Biochemist: The target is the potassium binding protein Kbp, from bacteria, and the binder is a nanobody, numbered straight along its chain.
Target sequence: MSLFSFIRDAGEKLFKKPDATATAQAPAPAAAAPSAPAASQRESVDVLNARAGDAIEAYVAQQNLGIQALDVKYDGATETATISGNAPSQEAAEKAVLCCGNVAHVSKVDNRLTVPQAAETAQFHDVAKGDTLSAIAKKYYGDANKYNAIFEANRPMLSHPDKIYPGQKLRIPKLT
Starting nanobody, the first current lead: EVQLVESGGGLVQAGGSLRLSCVASGIDLDYTKNAWYRQPPGNERDWVATISPFGTRYADSVKGRFTVSRDNAKNTLYLQMNSLEPEDTATYYCWDKYSDIWGQGTLVTVSS
Everything here, structures and binding effects alike, is computed rather than measured, so experiments might disagree. What does R57->Q do, in the second binding loop, CDR2?

Structural biologist: Computed binding goes down, so the starting design remains the current lead. Neither version has a pose the model trusts, so no contact can be blamed. Glutamine is polar but uncharged, and the lost positive charge may be what hurts.

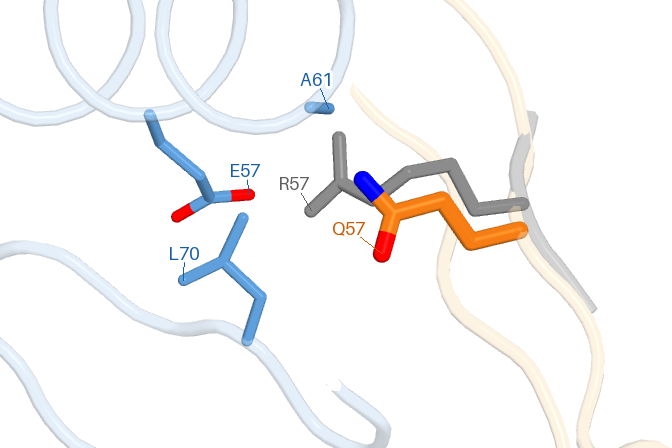
Close-up of R57->Q, with the old side chain gray, the new one orange and the target's E57, A61 and L70 blue. Here and below, any dashes link polar atoms that lie close in one sampled model; the text goes by what most predictions agree on, which may be fewer bonds.

Biochemist: Now CDR3, the third loop: K97->N?

Structural biologist: Down again in computed binding, and the lead is unchanged. This substitution also trades a positive side chain for a shorter, neutral one. Loss of charge is a plausible reason, though without a dependable pose its partner on the target can't be named.

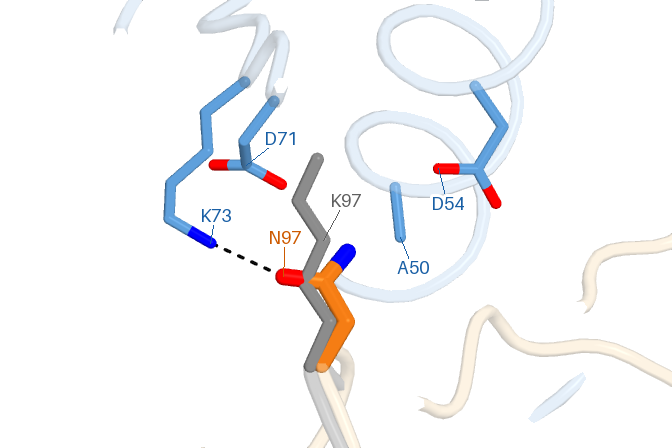
Close-up of K97->N, the old binder laid onto the new pose, with the target's A50, D54, D71 and K73.

Biochemist: Back in CDR2, take P53->M and F54->M together.

Structural biologist: The double mutant lowers computed binding and is set aside. Methionine at 54 is still greasy but has no aromatic ring, which may matter. The two substitutions arrive together, however, and the model places neither version reliably, so the drop can't be assigned to one of them.

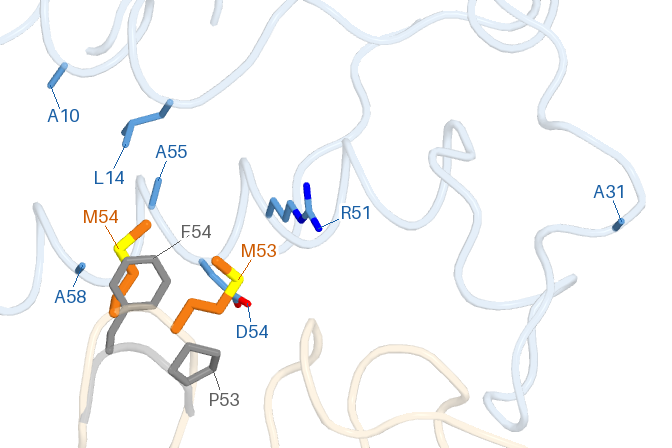
Close-up of F54->M and P53->M, with the target's A10, L14, A31, R51, D54, A55 and A58.

Biochemist: What about Y31->L in CDR1, the first loop, combined with R57->N in CDR2?

Structural biologist: That pair also sends computed binding down, and the starting design stays in front. Position 57 loses its positive charge here, a possible cause. Still, Y31 changes from aromatic to aliphatic in the same mutant, and no trusted contacts separate the two effects.

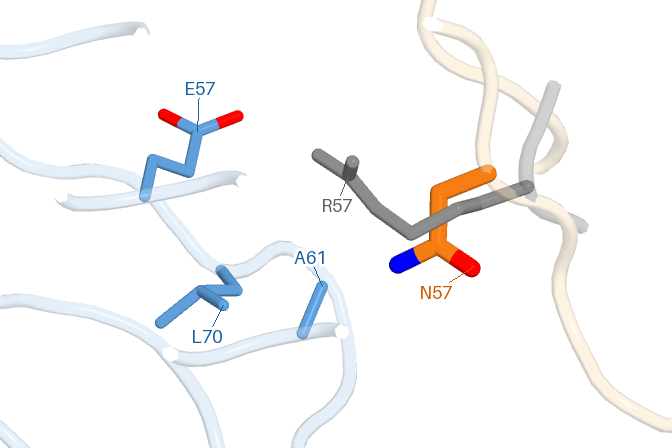
Close-up of R57->N, with the target's E57, A61 and L70.

Biochemist: Y58->W, also in CDR2, keeps an aromatic ring. Does it matter?

Structural biologist: It does: computed binding goes down, and the lead is kept. Tryptophan is bulkier than tyrosine and lacks its hydroxyl, so size or polarity could be involved. With the interface unresolved before and after, that is only a guess.

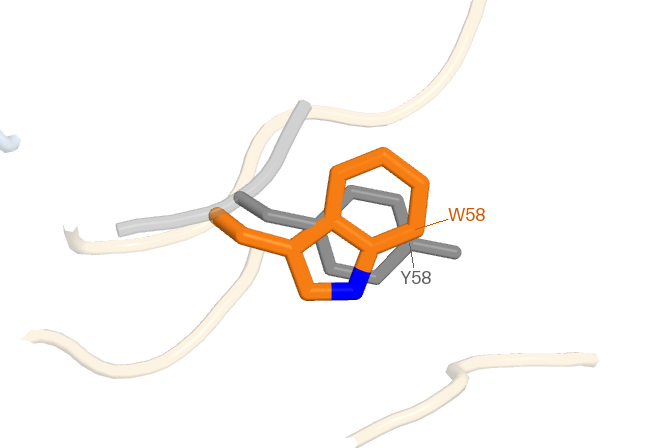
Close-up of Y58->W, where no target residue is close enough to be drawn.

Biochemist: Next, I27->V in CDR1 with R57->M in CDR2.

Structural biologist: Computed binding drops, and neither substitution is carried forward. Isoleucine to valine is a small trim, whereas arginine to methionine removes a charge, which seems the likelier problem. The mutant doesn't isolate either one, and its placement on the target is uncertain.

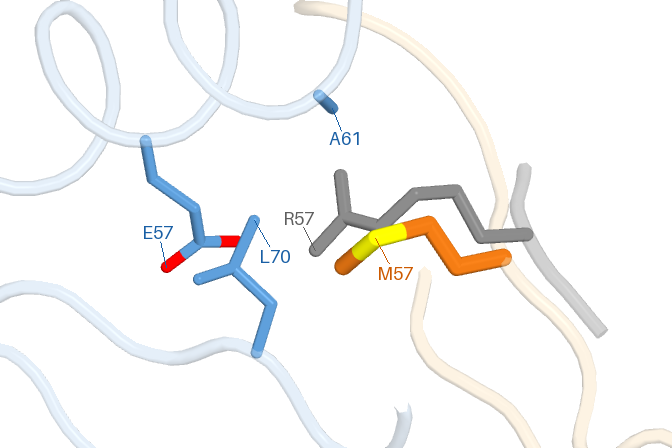
Close-up of R57->M, with the target's E57, A61 and L70.

Biochemist: And R57->N by itself?

Structural biologist: On its own it still takes computed binding down, so arginine stays. That fits a need for positive charge at 57. It also means the earlier Y31->L and R57->N pair says little about Y31->L, since R57->N alone is unfavorable.

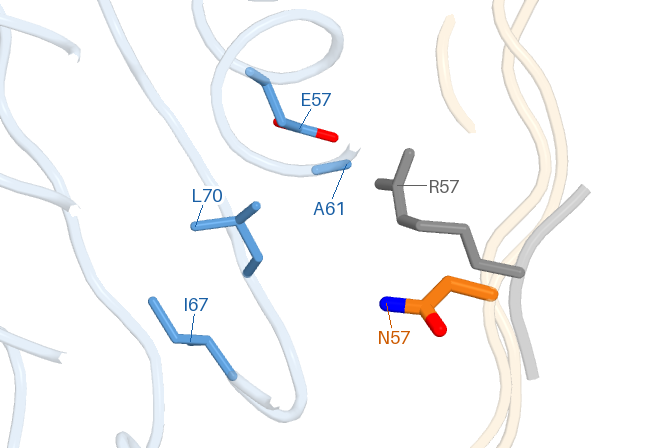
Close-up of R57->N, with the target's E57, A61, I67 and L70.

Biochemist: Then R57->K keeps the charge. Here it comes with A59->T, two residues along in CDR2.

Structural biologist: Computed binding goes down here too, and the lead holds. Lysine is positive but lacks arginine's larger, multi-nitrogen head group, so charge alone may not be enough. A59->T could equally be responsible, and there is no reliable pose to settle it.

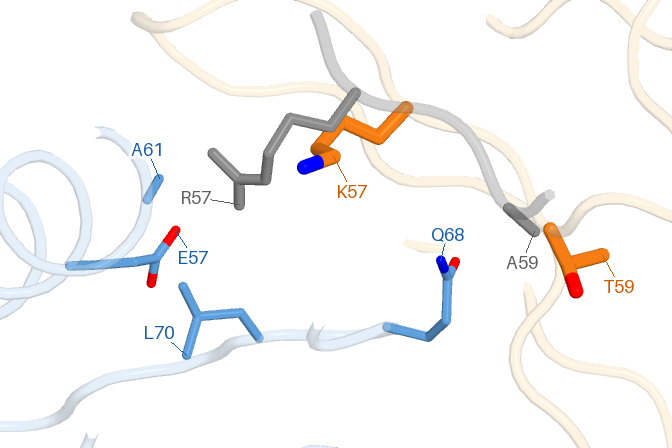
Close-up of R57->K and A59->T, with the target's E57, A61, Q68 and L70.

Biochemist: In CDR3, how does K97->H compare?

Structural biologist: It is another fall in computed binding, so K97 remains. Histidine is usually mostly neutral near physiological pH. As with asparagine at this position, a weakened positive charge is a reasonable inference, but the contacts are still undefined.

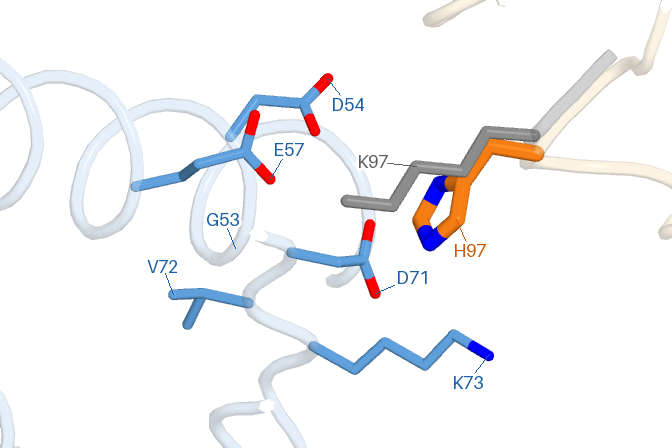
Close-up of K97->H, with the target's G53, D54, E57, D71, V72 and K73.

Biochemist: F54->L in CDR2 swaps one hydrophobic side chain for another.

Structural biologist: Even so, computed binding goes down and phenylalanine is retained. Leucine is greasy but not aromatic, so the flat ring may be worth keeping. No dependable contact confirms that yet.

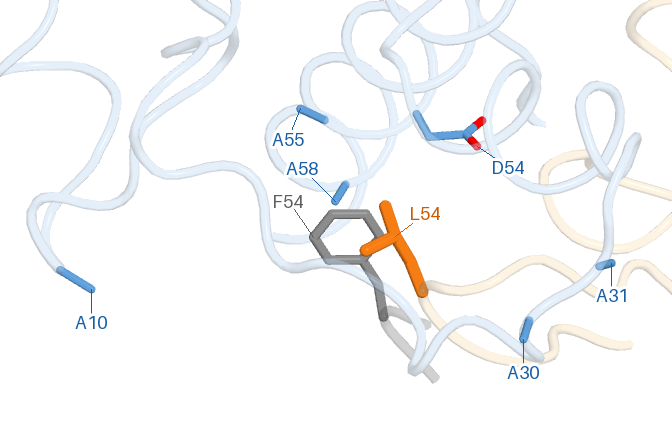
Close-up of F54->L, with the target's A10, A30, A31, D54, A55 and A58.

Biochemist: And F54->R, which puts a charge there instead?

Structural biologist: Down once more, with the lead unchanged. Arginine is long and charged, and it too lacks phenylalanine's aromatic, nonpolar surface. That is the feature missing from every replacement tried at 54, though the pose remains unresolved.

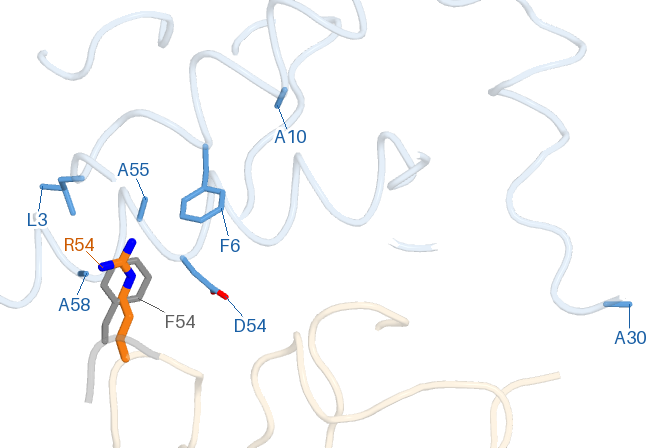
Close-up of F54->R, with the target's L3, F6, A10, A30, D54, A55 and A58.

Biochemist: In CDR1, what follows from K33->N?

Structural biologist: Computed binding goes up, and this mutant becomes the current lead. The model now also commits to a pose. In it, the binder's N33 hydrogen-bonds to the target's D54 and E57 and rests against D54. Asparagine's short polar side chain may simply fit better, but the contacts don't explain why giving up a positive charge beside two acids helps.

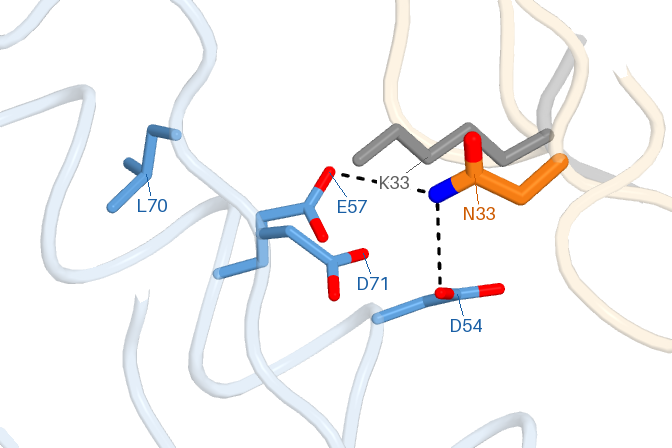
Close-up of K33->N, with the target's D54, E57, L70 and D71.

Biochemist: From that lead, consider R57->I together with K97->D.

Structural biologist: Computed binding goes down a lot, and the K33->N design stays. In the lead, the binder's R57 forms a salt bridge with the target's E57, lies against it, and its side chain hydrogen-bonds to the backbone of L70. K97 forms salt bridges with D54, E57 and D71, sits against D71 and K73, and hydrogen-bonds to the backbone of V72. In the mutant the trusted pose is gone. Removing two positive charges from an acidic patch, and adding a negative one, probably explains the fall, but the shares of the two substitutions are unknown.

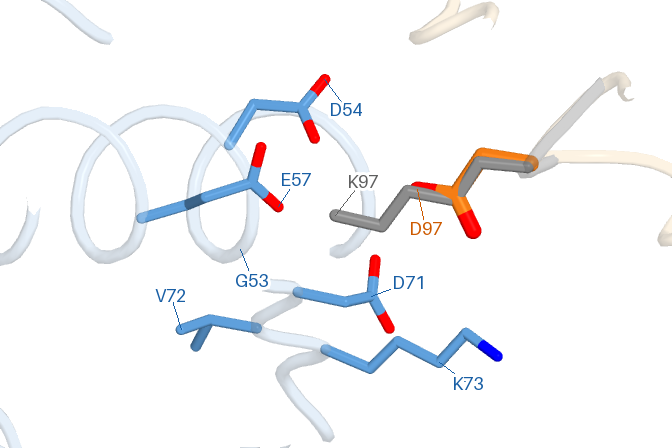
Close-up of K97->D, the variant laid onto the earlier design's pose, with the target's G53, D54, E57, D71, V72 and K73.

Biochemist: P53->D, in CDR2?

Structural biologist: Up goes computed binding, and P53->D joins K33->N in the new lead. The surprise is how little the contacts show: P53 only grazes the target's D54, and D53 holds no lasting contact at all. They don't account for the gain.

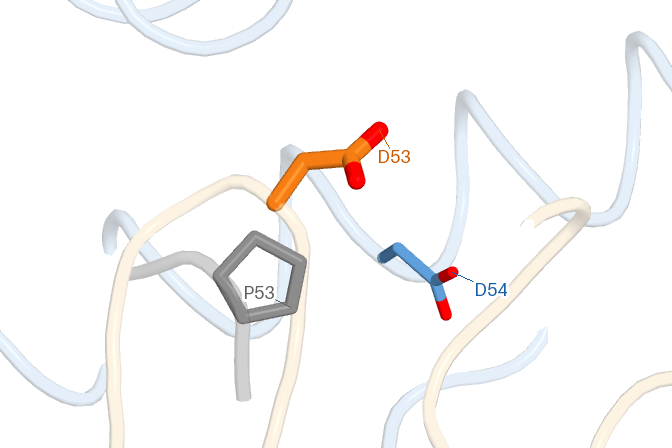
Close-up of P53->D, with the target's D54.

Biochemist: Now N33->R, which returns a positive side chain to position 33.

Structural biologist: A large drop in computed binding, so N33 stays. In the lead, N33 hydrogen-bonds to the target's D54 through its backbone, and to D54 and E57 through its side chain. With arginine, the model loses its confident placement. Arginine's length is a likely problem, since lysine, also long, does worse than asparagine here too.

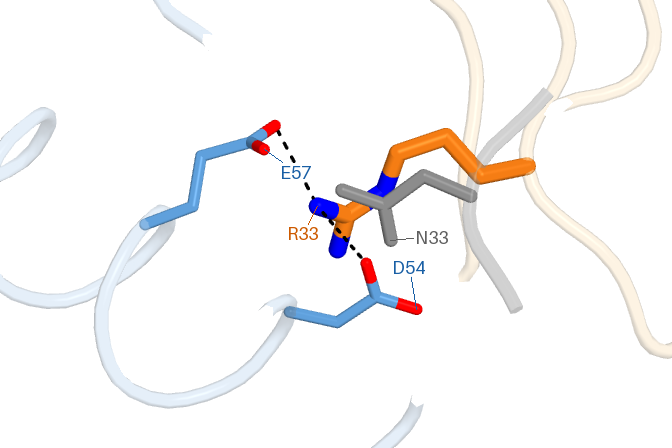
Close-up of N33->R, with the target's D54 and E57.

Biochemist: Last pair: Y31->L in CDR1 with S52->T in CDR2.

Structural biologist: Computed binding goes up, and both substitutions enter the lead. Residue 31 keeps its backbone hydrogen bond to the target's R51, and as leucine it also lies against Q41 and R42. At 52, serine touches nothing lasting, while threonine makes only slight contact with E57. The binder also resettles: D30 gains a salt bridge with R42 and T32 meets A50, while F54 leaves D54. Leucine's added nonpolar contact may help, but the pair is not separated.

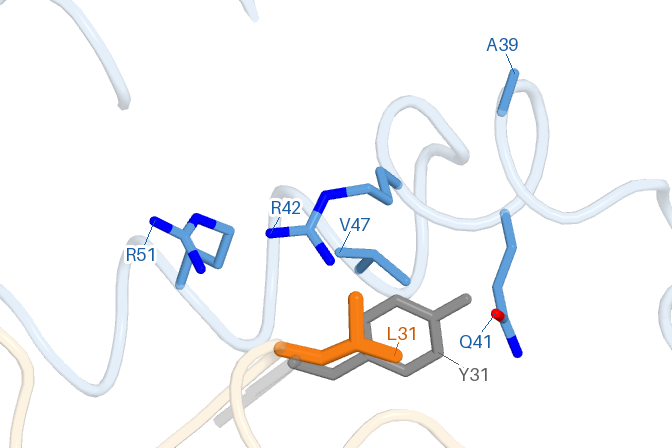
Close-up of Y31->L, with the target's A39, Q41, R42, V47 and R51.

Biochemist: So which design finishes best?

Structural biologist: This last one, carrying K33->N, P53->D, Y31->L and S52->T. Its computed binding is up a lot from the start, with a confident predicted interface.
Final nanobody: EVQLVESGGGLVQAGGSLRLSCVASGIDLDLTNNAWYRQPPGNERDWVATITDFGTRYADSVKGRFTVSRDNAKNTLYLQMNSLEPEDTATYYCWDKYSDIWGQGTLVTVSS

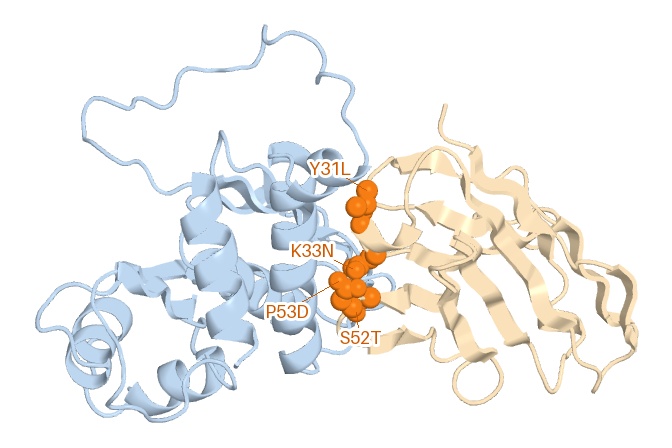
The whole final complex, target pale blue and binder pale orange, with the side chains that differ from the start as orange spheres.

Biochemist: What does this target want from a binder?

Structural biologist: The predictions favor positive charge facing the target's acids. K97 reaches D54, E57 and D71, and both single replacements there lower computed binding. R57 pairs with E57, and neutral glutamine or asparagine does worse. Lysine at 57 remains uncertain, because it was paired with A59->T.

Position 33 is the exception to "more positive is better": beside D54 and E57, the predictions favor short, polar asparagine over lysine or arginine. At 54, keep the aromatic ring, which in the final model lies against L3, A55 and A58; leucine and arginine each do worse.

Near the target's basic R42 and R51, acidic side chains look suitable. D28 and D30 pair with R42, though neither was varied, and D53 pairs with R51 in the final model. Leucine at 31 looks promising against Q41 and R42, but its gain is shared with S52->T. What to avoid is neutralizing R57 or K97, putting a long basic chain at 33, or giving up the ring at 54.